User: The target is the cadherin domain of human Cadherin-6: SKLAYILQIREDAQINTTIGSVTAQDPDAARNPVKYSVDRHTDMDRIFNIDSGNGSIFTSKLLDRETLLWHNITVIATEINNPKQSSRVPLYIKVLDVNDNAP

The starting nanobody, numbered sequentially along its chain, is: QVQLQESGGGLVQAGGSLRLSCAASGSDISLNLNTWYRQAPGKQREWVATMFPNGFIVYASSVEGRFTLSRDNAKNTVYLQMNSLKPEDTAVYYCNLEEGYREYWGQGTQVTVSS

A model of the two together, with the target as the first chain:
């Protein structure tokens, strides 16, 4: 399986800004449709969201200018026809700092 | 209390190598995100590289192929091996540890690359 997804977003991004996408299906072999969700425990402030059907990642809140460099969230892909079968995909989102907060 | 201490900086001729170290205490580096930044005089801080808990590493394009990030979990220390150094690599290098929603910084170590 993939180690992780790495995405980027600007610190000043508006709400509903698309960041990128995740796919849990191997395009060569996948026959089992999946439903995507975010593990809420890894994004307790609910900053990010995912389209359950296509895996598109987008913002649902404004990013704080003093936000950490990386957000480490987990995406859950659950087989629609076999809900006990799911996978967890780490997603690291780099917040691009347009104004530097030096130590 | 989490503390980070950088070392290994110095003066080196272009084409040379240095290895920076970031020794951590009060937090386990293997469970957290470890980042190096650098800041040249009069410039904004620049991201250099990040190591994730699972061992995956990403590099800035300006250093990819020349710098190698690694760690020694027994010594709780992160290393930045810098090869083929150029004058534009001259900067104060800072290590950073991200633990949950908290961020910790070292004091920095000066790297100077002469032409």
């Amino acid at each position: 399986s993939k180690l992780a997804y790495i995405l980027q977003i600007r610190e000043d991004a508006q709400i509903n800004t698309t960041i990128g996408s995740v796919t849990a299906q191997d395009p060569d072999a996948a026959r089992n449709p999946v439903k995507y969700s975010v593990d809420r425990h890894t994004d307790m402030d609910r900053i990010f969201n995912i389209d359950s059907g296509n895996g598109s990642i987008f913002t649902s809140k404004l990013l704080d200018r003093e936000t950490l460099l990386w957000h480490n969230i987990t995406v859950i892909a659950t087989e629609i026809n076999n809900p006990k079968q799911s996978s967890r995909v780490p997603l690291y989102i780099k917040v691009l700092d347009v104004n530097d907060n030096a130590p | 209390q989490v503390q980070l201490q950088e070392s290994g900086g110095g003066l080196v001729q272009a084409g040379g190598s240095l290895r920076l170290s970031c020794a951590a205490s009060g937090s386990d580096i293997s469970l957290n995100l470890n980042t190096w930044y650098r800041q040249a005089p009069g410039k904004q801080r620049e991201w250099v590289a990040t190591m994730f808990p699972n061992g995956f590493i990403v590099y800035a394009s300006s250093v990819e192929g020349r710098f190698t990030l690694s760690r020694d979990n027994a010594k709780n220390t992160v290393y930045l091996q810098m090869n083929s150094l150029k004058p534009e690599d001259t900067a104060v290098y800072y290590c950073n540890l991200e633990e949950g929603y908290r961020e910790y910084w070292g004091q920095g170590t000066q790297v100077t690359v002469s032409s």

Model: All structures and binding changes discussed here are computed predictions, not measurements.

User: The binder's Asn54, in CDR2, only grazes target Leu3 and Ala4. Is binding impaired by mutating asparagine 54 to glutamate?

Model: No, predicted binding is enhanced, and this candidate becomes the baseline. Glu54 rests against target Tyr92 and hydrogen-bonds to it, although binder Phe56 loses target Ile6. The longer side chain probably reaches a partner that asparagine cannot.

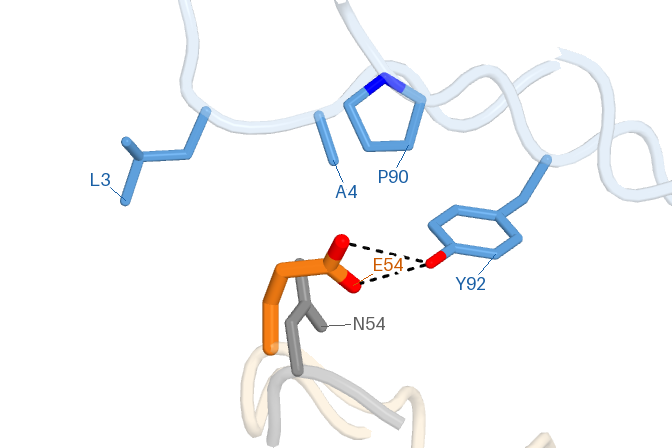
Asparagine 54 to glutamate, with the old side chain gray, the new one orange, and target Leu3, Ala4, Pro90 and Tyr92 blue. Here and below, any dashes link polar atoms that lie close in one sampled model; a bond that most other predictions lack is treated as absent in the text.

User: In CDR3, Tyr101 hydrogen-bonds to target Thr42's backbone, and both Tyr101 and Glu103 touch target Leu68. How would tyrosine 101 to arginine plus glutamate 103 to glutamine change engagement?

Model: Modelled engagement is about the same, so the baseline stays. Arg101 forms a salt bridge with target Asp45, Gln103 keeps Leu68, and binder Leu33 gains target Asn72. Losing the tyrosine's contacts and binder Glu98's bond to target Trp70's backbone may offset those gains.

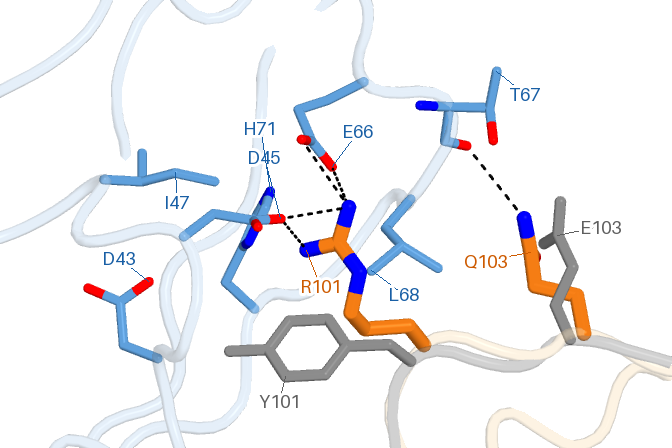
Tyrosine 101 to arginine and glutamate 103 to glutamine, with target Asp45 and Leu68.

User: Phe52 in CDR2 lies against target Ile6, Trp70 and Tyr92. Does phenylalanine 52 to histidine tend to improve or spoil binding?

Model: It is predicted to spoil it badly. No reliable bound arrangement emerges. The smaller, more polar ring probably suits this hydrophobic patch poorly.

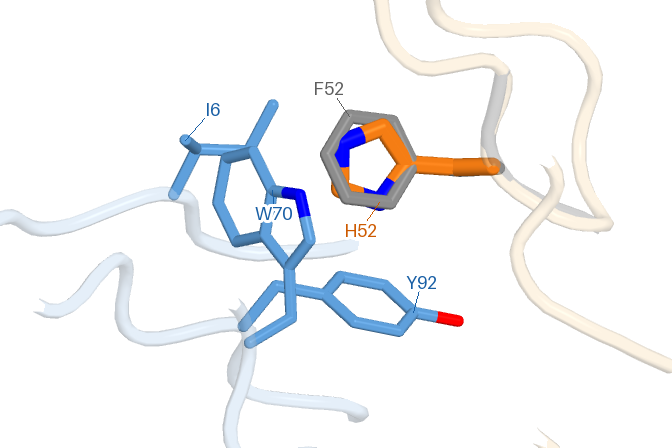
Phenylalanine 52 to histidine, overlaid on the baseline pose, with target Ile6, Trp70 and Tyr92.

User: Leu33 in CDR1 shares target Trp70 and Tyr92 with binder Phe52. Does leucine 33 to serine with phenylalanine 52 to tyrosine reduce binding?

Model: Yes, predicted binding falls sharply, and the binder cannot be placed with confidence. Serine removes hydrophobic surface and tyrosine adds a hydroxyl that may be hard to bury, but either or both could be responsible.

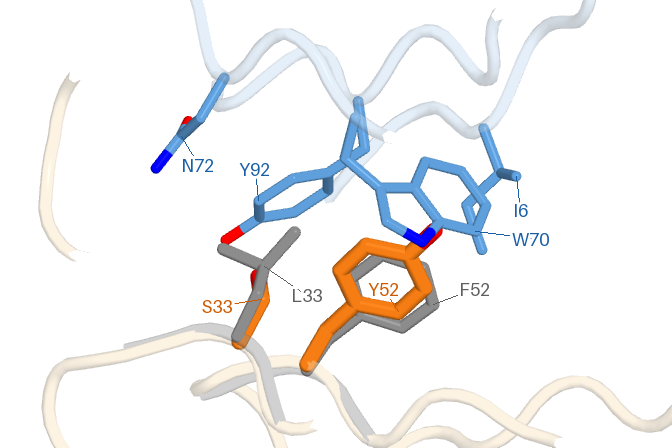
Leucine 33 to serine and phenylalanine 52 to tyrosine, overlaid on the baseline pose, with target Trp70 and Tyr92.

User: Binder Tyr101 still meets target Thr42 and Leu68. Is binding impaired by tyrosine 101 to aspartate?

Model: Yes, severely in the prediction, which yields no dependable complex. Aspartate is probably too short to replace the ring's contacts, and nearby target Asp43 may repel it.

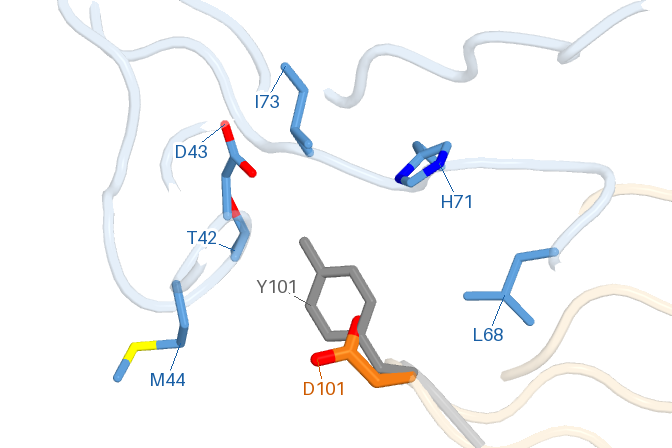
Tyrosine 101 to aspartate, overlaid on the baseline pose, with target Thr42, Asp43 and Leu68.

User: Binder Glu54 touches and hydrogen-bonds to target Tyr92. How would glutamate 54 to lysine change engagement?

Model: It weakens computed engagement. Lys54 finds no lasting partner. Binder Phe56 regains target Ile6, but binder Leu33 and Tyr101 lose target Tyr92 and Leu68, respectively. Lysine cannot accept a hydrogen bond from the tyrosine hydroxyl, which may explain the decline.

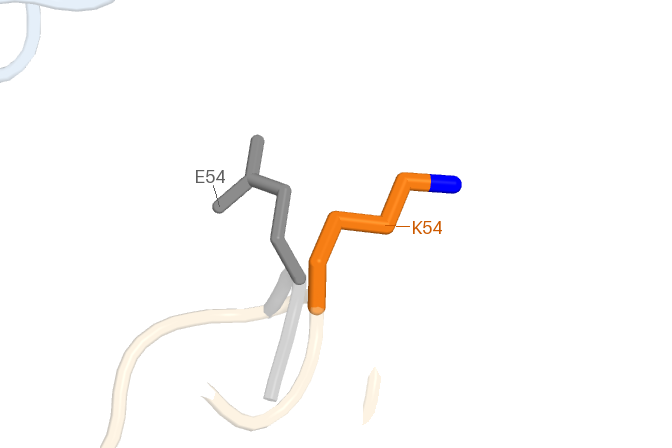
Glutamate 54 to lysine, with the old binder overlaid on the new pose and no target residue close enough to draw.

User: Returning to binder Phe52, against target Ile6, Trp70 and Tyr92, does phenylalanine 52 to methionine improve or spoil binding?

Model: It spoils predicted binding greatly, leaving the placement uncertain. Methionine is hydrophobic but flexible, so this site seems to need phenylalanine's flat, rigid shape as well as its greasiness.

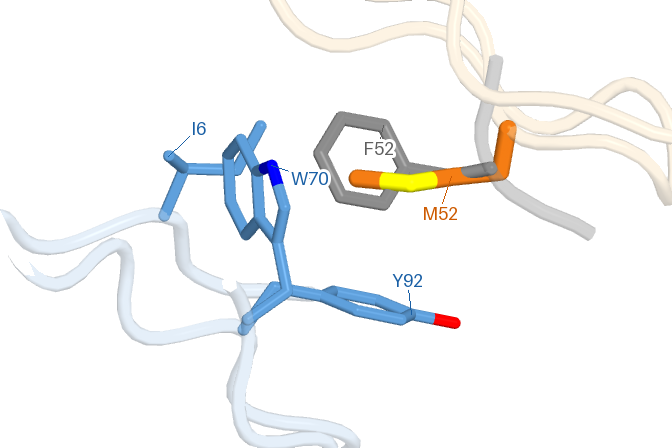
Phenylalanine 52 to methionine, with target Ile6, Trp70 and Tyr92.

User: Does tyrosine 101 to tryptophan, enlarging the binder ring that meets target Thr42 and Leu68, reduce binding?

Model: Yes, it reduces modelled binding. Trp101 only brushes Leu68, and the bond to Thr42's backbone disappears. A bulkier ring without the hydroxyl apparently fits less well.

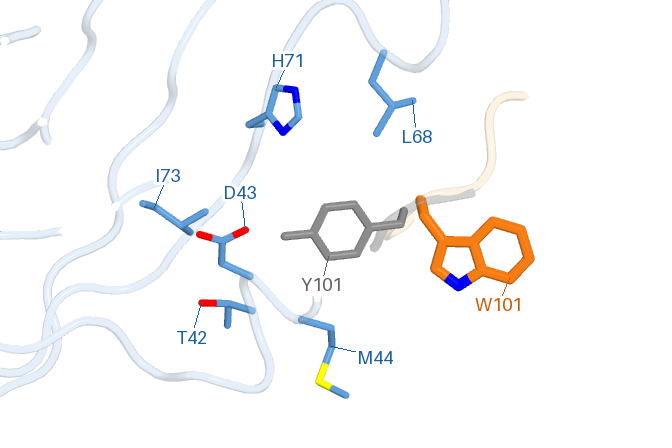
Tyrosine 101 to tryptophan, with target Thr42, Met44 and Leu68.

User: Glu98 in CDR3 contacts target Leu68 and Trp70 and hydrogen-bonds to the backbone of Leu69 and Trp70. Is binding impaired by glutamate 98 to aspartate?

Model: Yes, it is predicted to be heavily impaired, with no trustworthy pose. Aspartate keeps the charge but is one carbon shorter, suggesting that reaching the target's backbone matters.

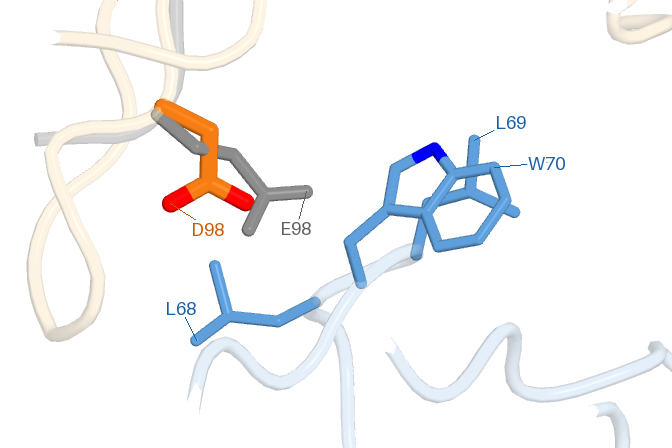
Glutamate 98 to aspartate, overlaid on the baseline pose, with target Leu68, Leu69 and Trp70.

User: Binder Leu33 leans on target Trp70 and Tyr92. How would leucine 33 to valine change engagement?

Model: Engagement is expected to weaken. Val33 keeps Trp70 but misses Tyr92, and binder Tyr101 loses target Leu68. Valine seems too short to span both aromatic rings.

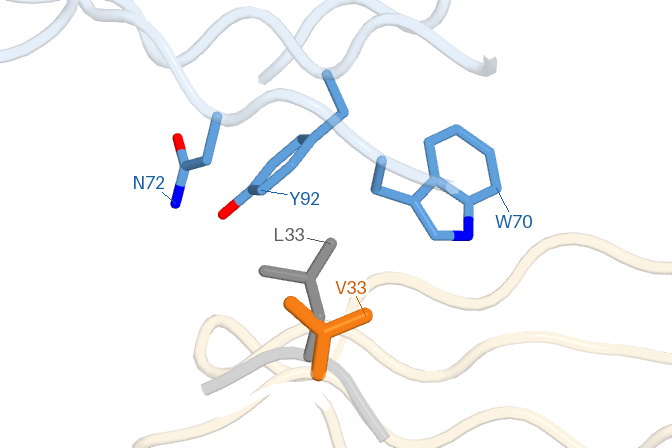
Leucine 33 to valine, with target Trp70, Asn72 and Tyr92.

User: Thr50 in CDR2 sits against target Trp70 and hydrogen-bonds to it. Does threonine 50 to alanine tend to help or spoil binding?

Model: It spoils computed binding severely, and no convincing complex results. Alanine lacks the hydroxyl and some bulk, so it probably gives up both the bond and the close fit.

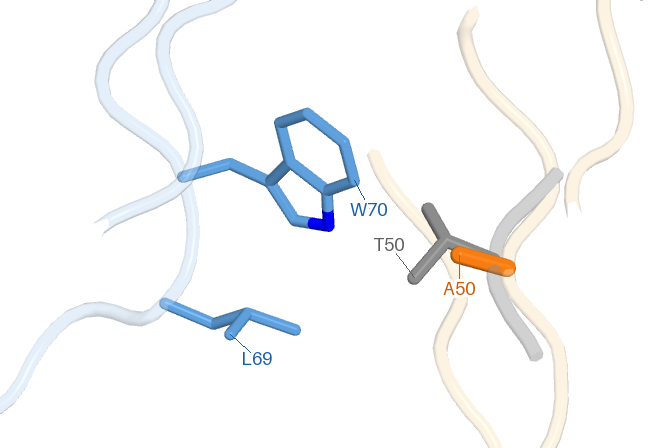
Threonine 50 to alanine, overlaid on the baseline pose, with target Leu69 and Trp70.

User: Val58 in CDR2 also touches target Trp70. Does valine 58 to glutamate reduce binding?

Model: No, it increases predicted binding and joins Glu54 in the baseline. Glu58 contacts target Ile6 instead, binder Phe56 gains target Ile6 and Tyr92, and binder Leu33 gains target Asn72, while binder Tyr101 loses target Leu68. No salt bridge appears, so the benefit may come from rearranged packing.

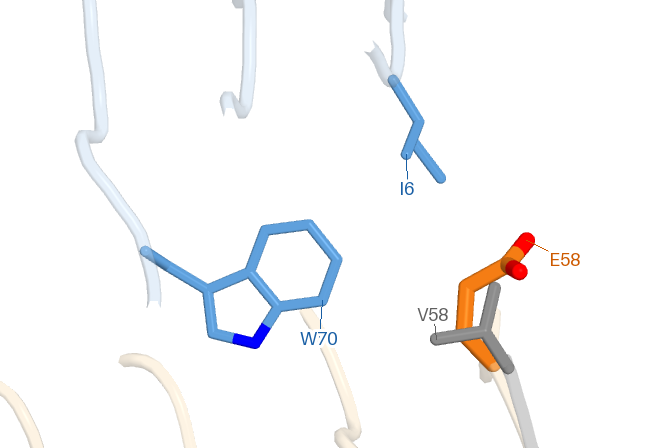
Valine 58 to glutamate, with target Ile6 and Trp70.

User: Binder Glu103 rests on target Leu68. Is binding impaired by glutamate 103 to proline?

Model: Yes, modelled binding is impaired. Pro103 keeps Leu68. Binder Tyr101 regains Leu68 but loses the bond it now makes to target Met44's backbone, and binder Leu33 loses target Asn72. Proline's rigidity may distort CDR3.

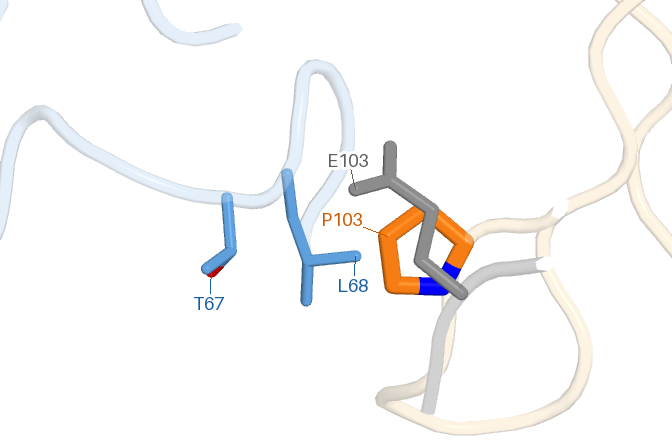
Glutamate 103 to proline, with target Thr67 and Leu68.

User: Binder Leu33 touches target Trp70, Asn72 and Tyr92, while binder Tyr101 touches target Met44 and bonds to its backbone. How would leucine 33 to isoleucine plus tyrosine 101 to arginine change engagement?

Model: Predicted engagement is essentially unchanged, and neither mutation is kept. Ile33 holds Trp70 and Tyr92, while Arg101 merely skims target Asp45, Thr67, Leu68 and His71. Binder Phe56 trades target Ile6 and Tyr92 for Leu3. The contacts do not explain why these losses cost so little.

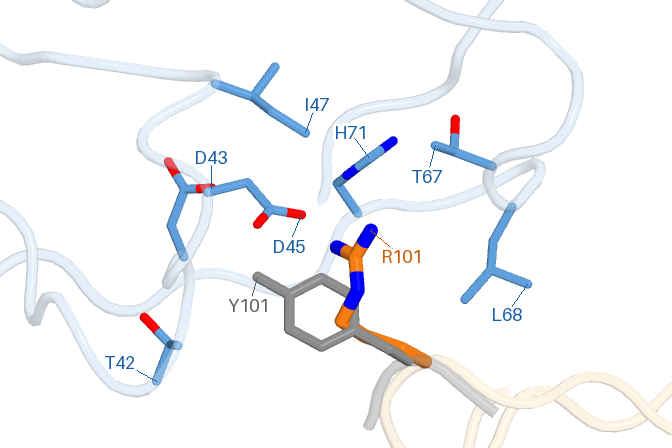
Tyrosine 101 to arginine, with target Asp45, Thr67, Leu68 and His71.

User: Pro53 in CDR2 lies against target Tyr92. Does proline 53 to aspartate improve or spoil binding?

Model: It is expected to spoil it. Asp53 hydrogen-bonds to target Asn72 and Tyr92, but binder Glu54 loses its hold on Tyr92 and binder Phe56 loses target Ile6. Aspartate may compete with its neighbor, and the loop may miss proline's stiffness.

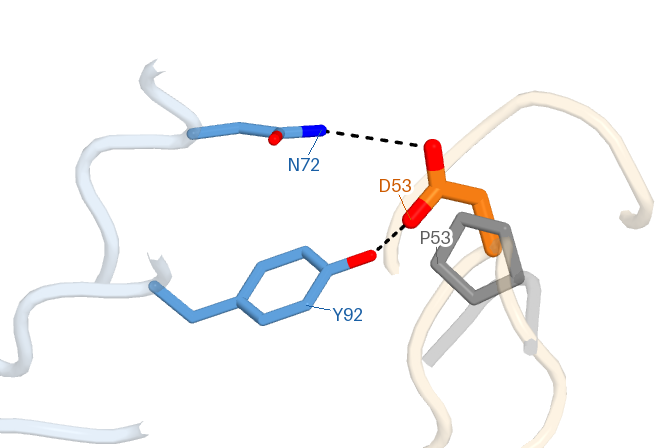
Proline 53 to aspartate, with target Asn72 and Tyr92.

User: Binder Glu98 and Glu103 both touch target Leu68, and Glu98 also contacts target Trp70 and bonds to its backbone. Does glutamate 98 to glutamine with glutamate 103 to glutamine reduce binding?

Model: No, computed binding increases, and both enter the baseline. Both glutamines touch Leu68, and Gln98 keeps the backbone bond without packing against Trp70. Binder Glu58 gains Trp70, binder Phe56 swaps target Tyr92 for Leu3, and binder Leu33 loses target Asn72. Shedding negative charge while keeping length may suit a surface with acidic residues nearby, though neither mutation can be credited alone.

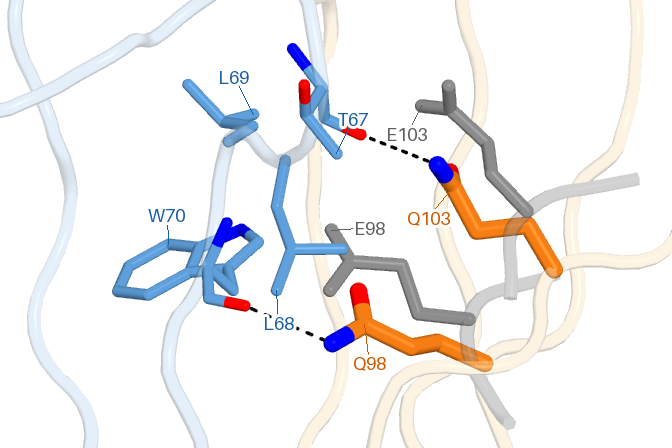
Glutamate 98 to glutamine and glutamate 103 to glutamine, with target Leu68 and Trp70.

User: Binder Glu54 now touches target Ala4 and Tyr92, hydrogen-bonding to the latter. Is binding impaired by glutamate 54 to glutamine?

Model: No, predicted binding is preserved, and the baseline keeps Glu54. Gln54 makes the same contacts, and binder Tyr101 adds packing against target Thr42. Reach and hydrogen bonding seem to matter more here than negative charge.

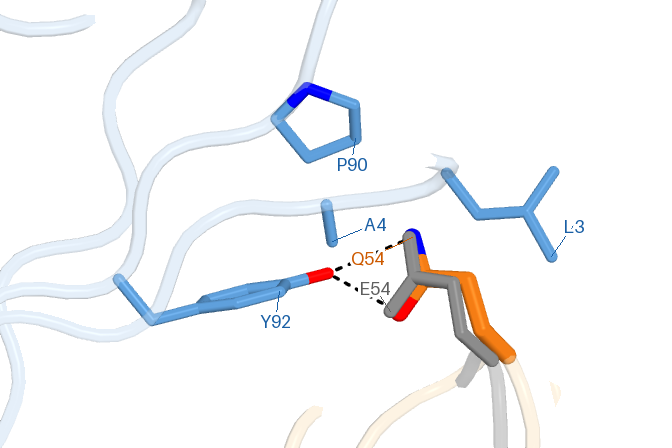
Glutamate 54 to glutamine, with target Ala4 and Tyr92.

User: Binder Thr50 still touches and hydrogen-bonds to target Trp70. How would threonine 50 to proline change engagement?

Model: It greatly weakens modelled engagement. Pro50 touches Trp70 without the bond. Binder Glu58 leaves Trp70 and forms a salt bridge with target Lys94, and binder Leu33 loses target Tyr92. As with alanine, the missing hydroxyl is a likely cause, perhaps compounded by backbone strain.

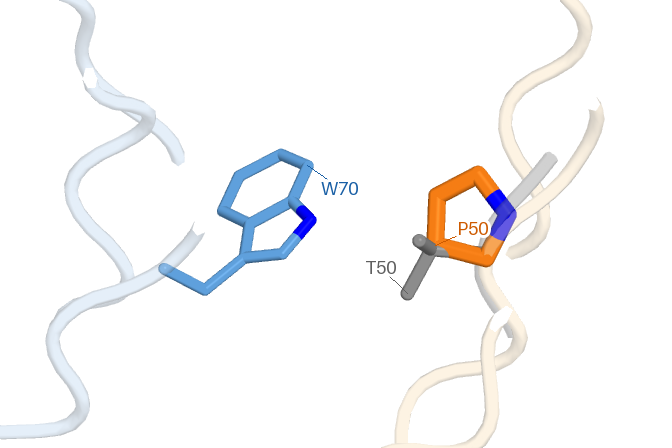
Threonine 50 to proline, with target Trp70.

User: Which candidate is best overall, and what does this target want from a binder?

Model: The best carries asparagine 54 to glutamate, valine 58 to glutamate, glutamate 98 to glutamine and glutamate 103 to glutamine: QVQLQESGGGLVQAGGSLRLSCAASGSDISLNLNTWYRQAPGKQREWVATMFPEGFIEYASSVEGRFTLSRDNAKNTVYLQMNSLKPEDTAVYYCNLQEGYRQYWGQGTQVTVSS

It is predicted to bind far better than the starting nanobody, with moderate confidence in its interface.

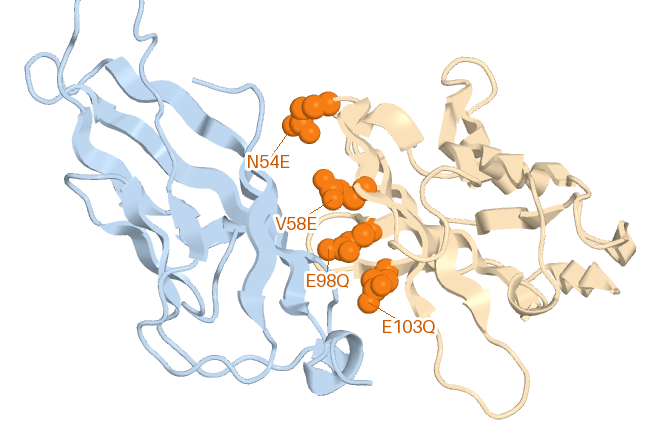
The whole final complex, with the target pale blue, the binder pale orange and side chains that differ from the start as orange spheres.

The predictions favor covering target Ile6, Trp70 and Tyr92 with phenylalanine at binder position 52, a leucine-sized hydrophobic side chain at 33 and a hydrogen-bonding threonine at 50. Around that core, they favor proline at 53, glutamate or glutamine at 54 to reach Tyr92, and glutamate at 58. Binder Phe56 covers target Leu3, Ala4 and Ile6, and framework Tyr37 and Trp47 meet target Leu69, though no mutation tests these.

In CDR3, they favor paired glutamines at 98 and 103 against target Leu68, with 98 long enough to reach Trp70's backbone. Tyrosine suits 101, and arginine is tolerated there in the combinations tried.

They argue against shortening 33 or 98, replacing the ring at 52 or removing the hydroxyl at 50, and against aspartate at 53 or 101, lysine at 54, tryptophan at 101 and proline at 103.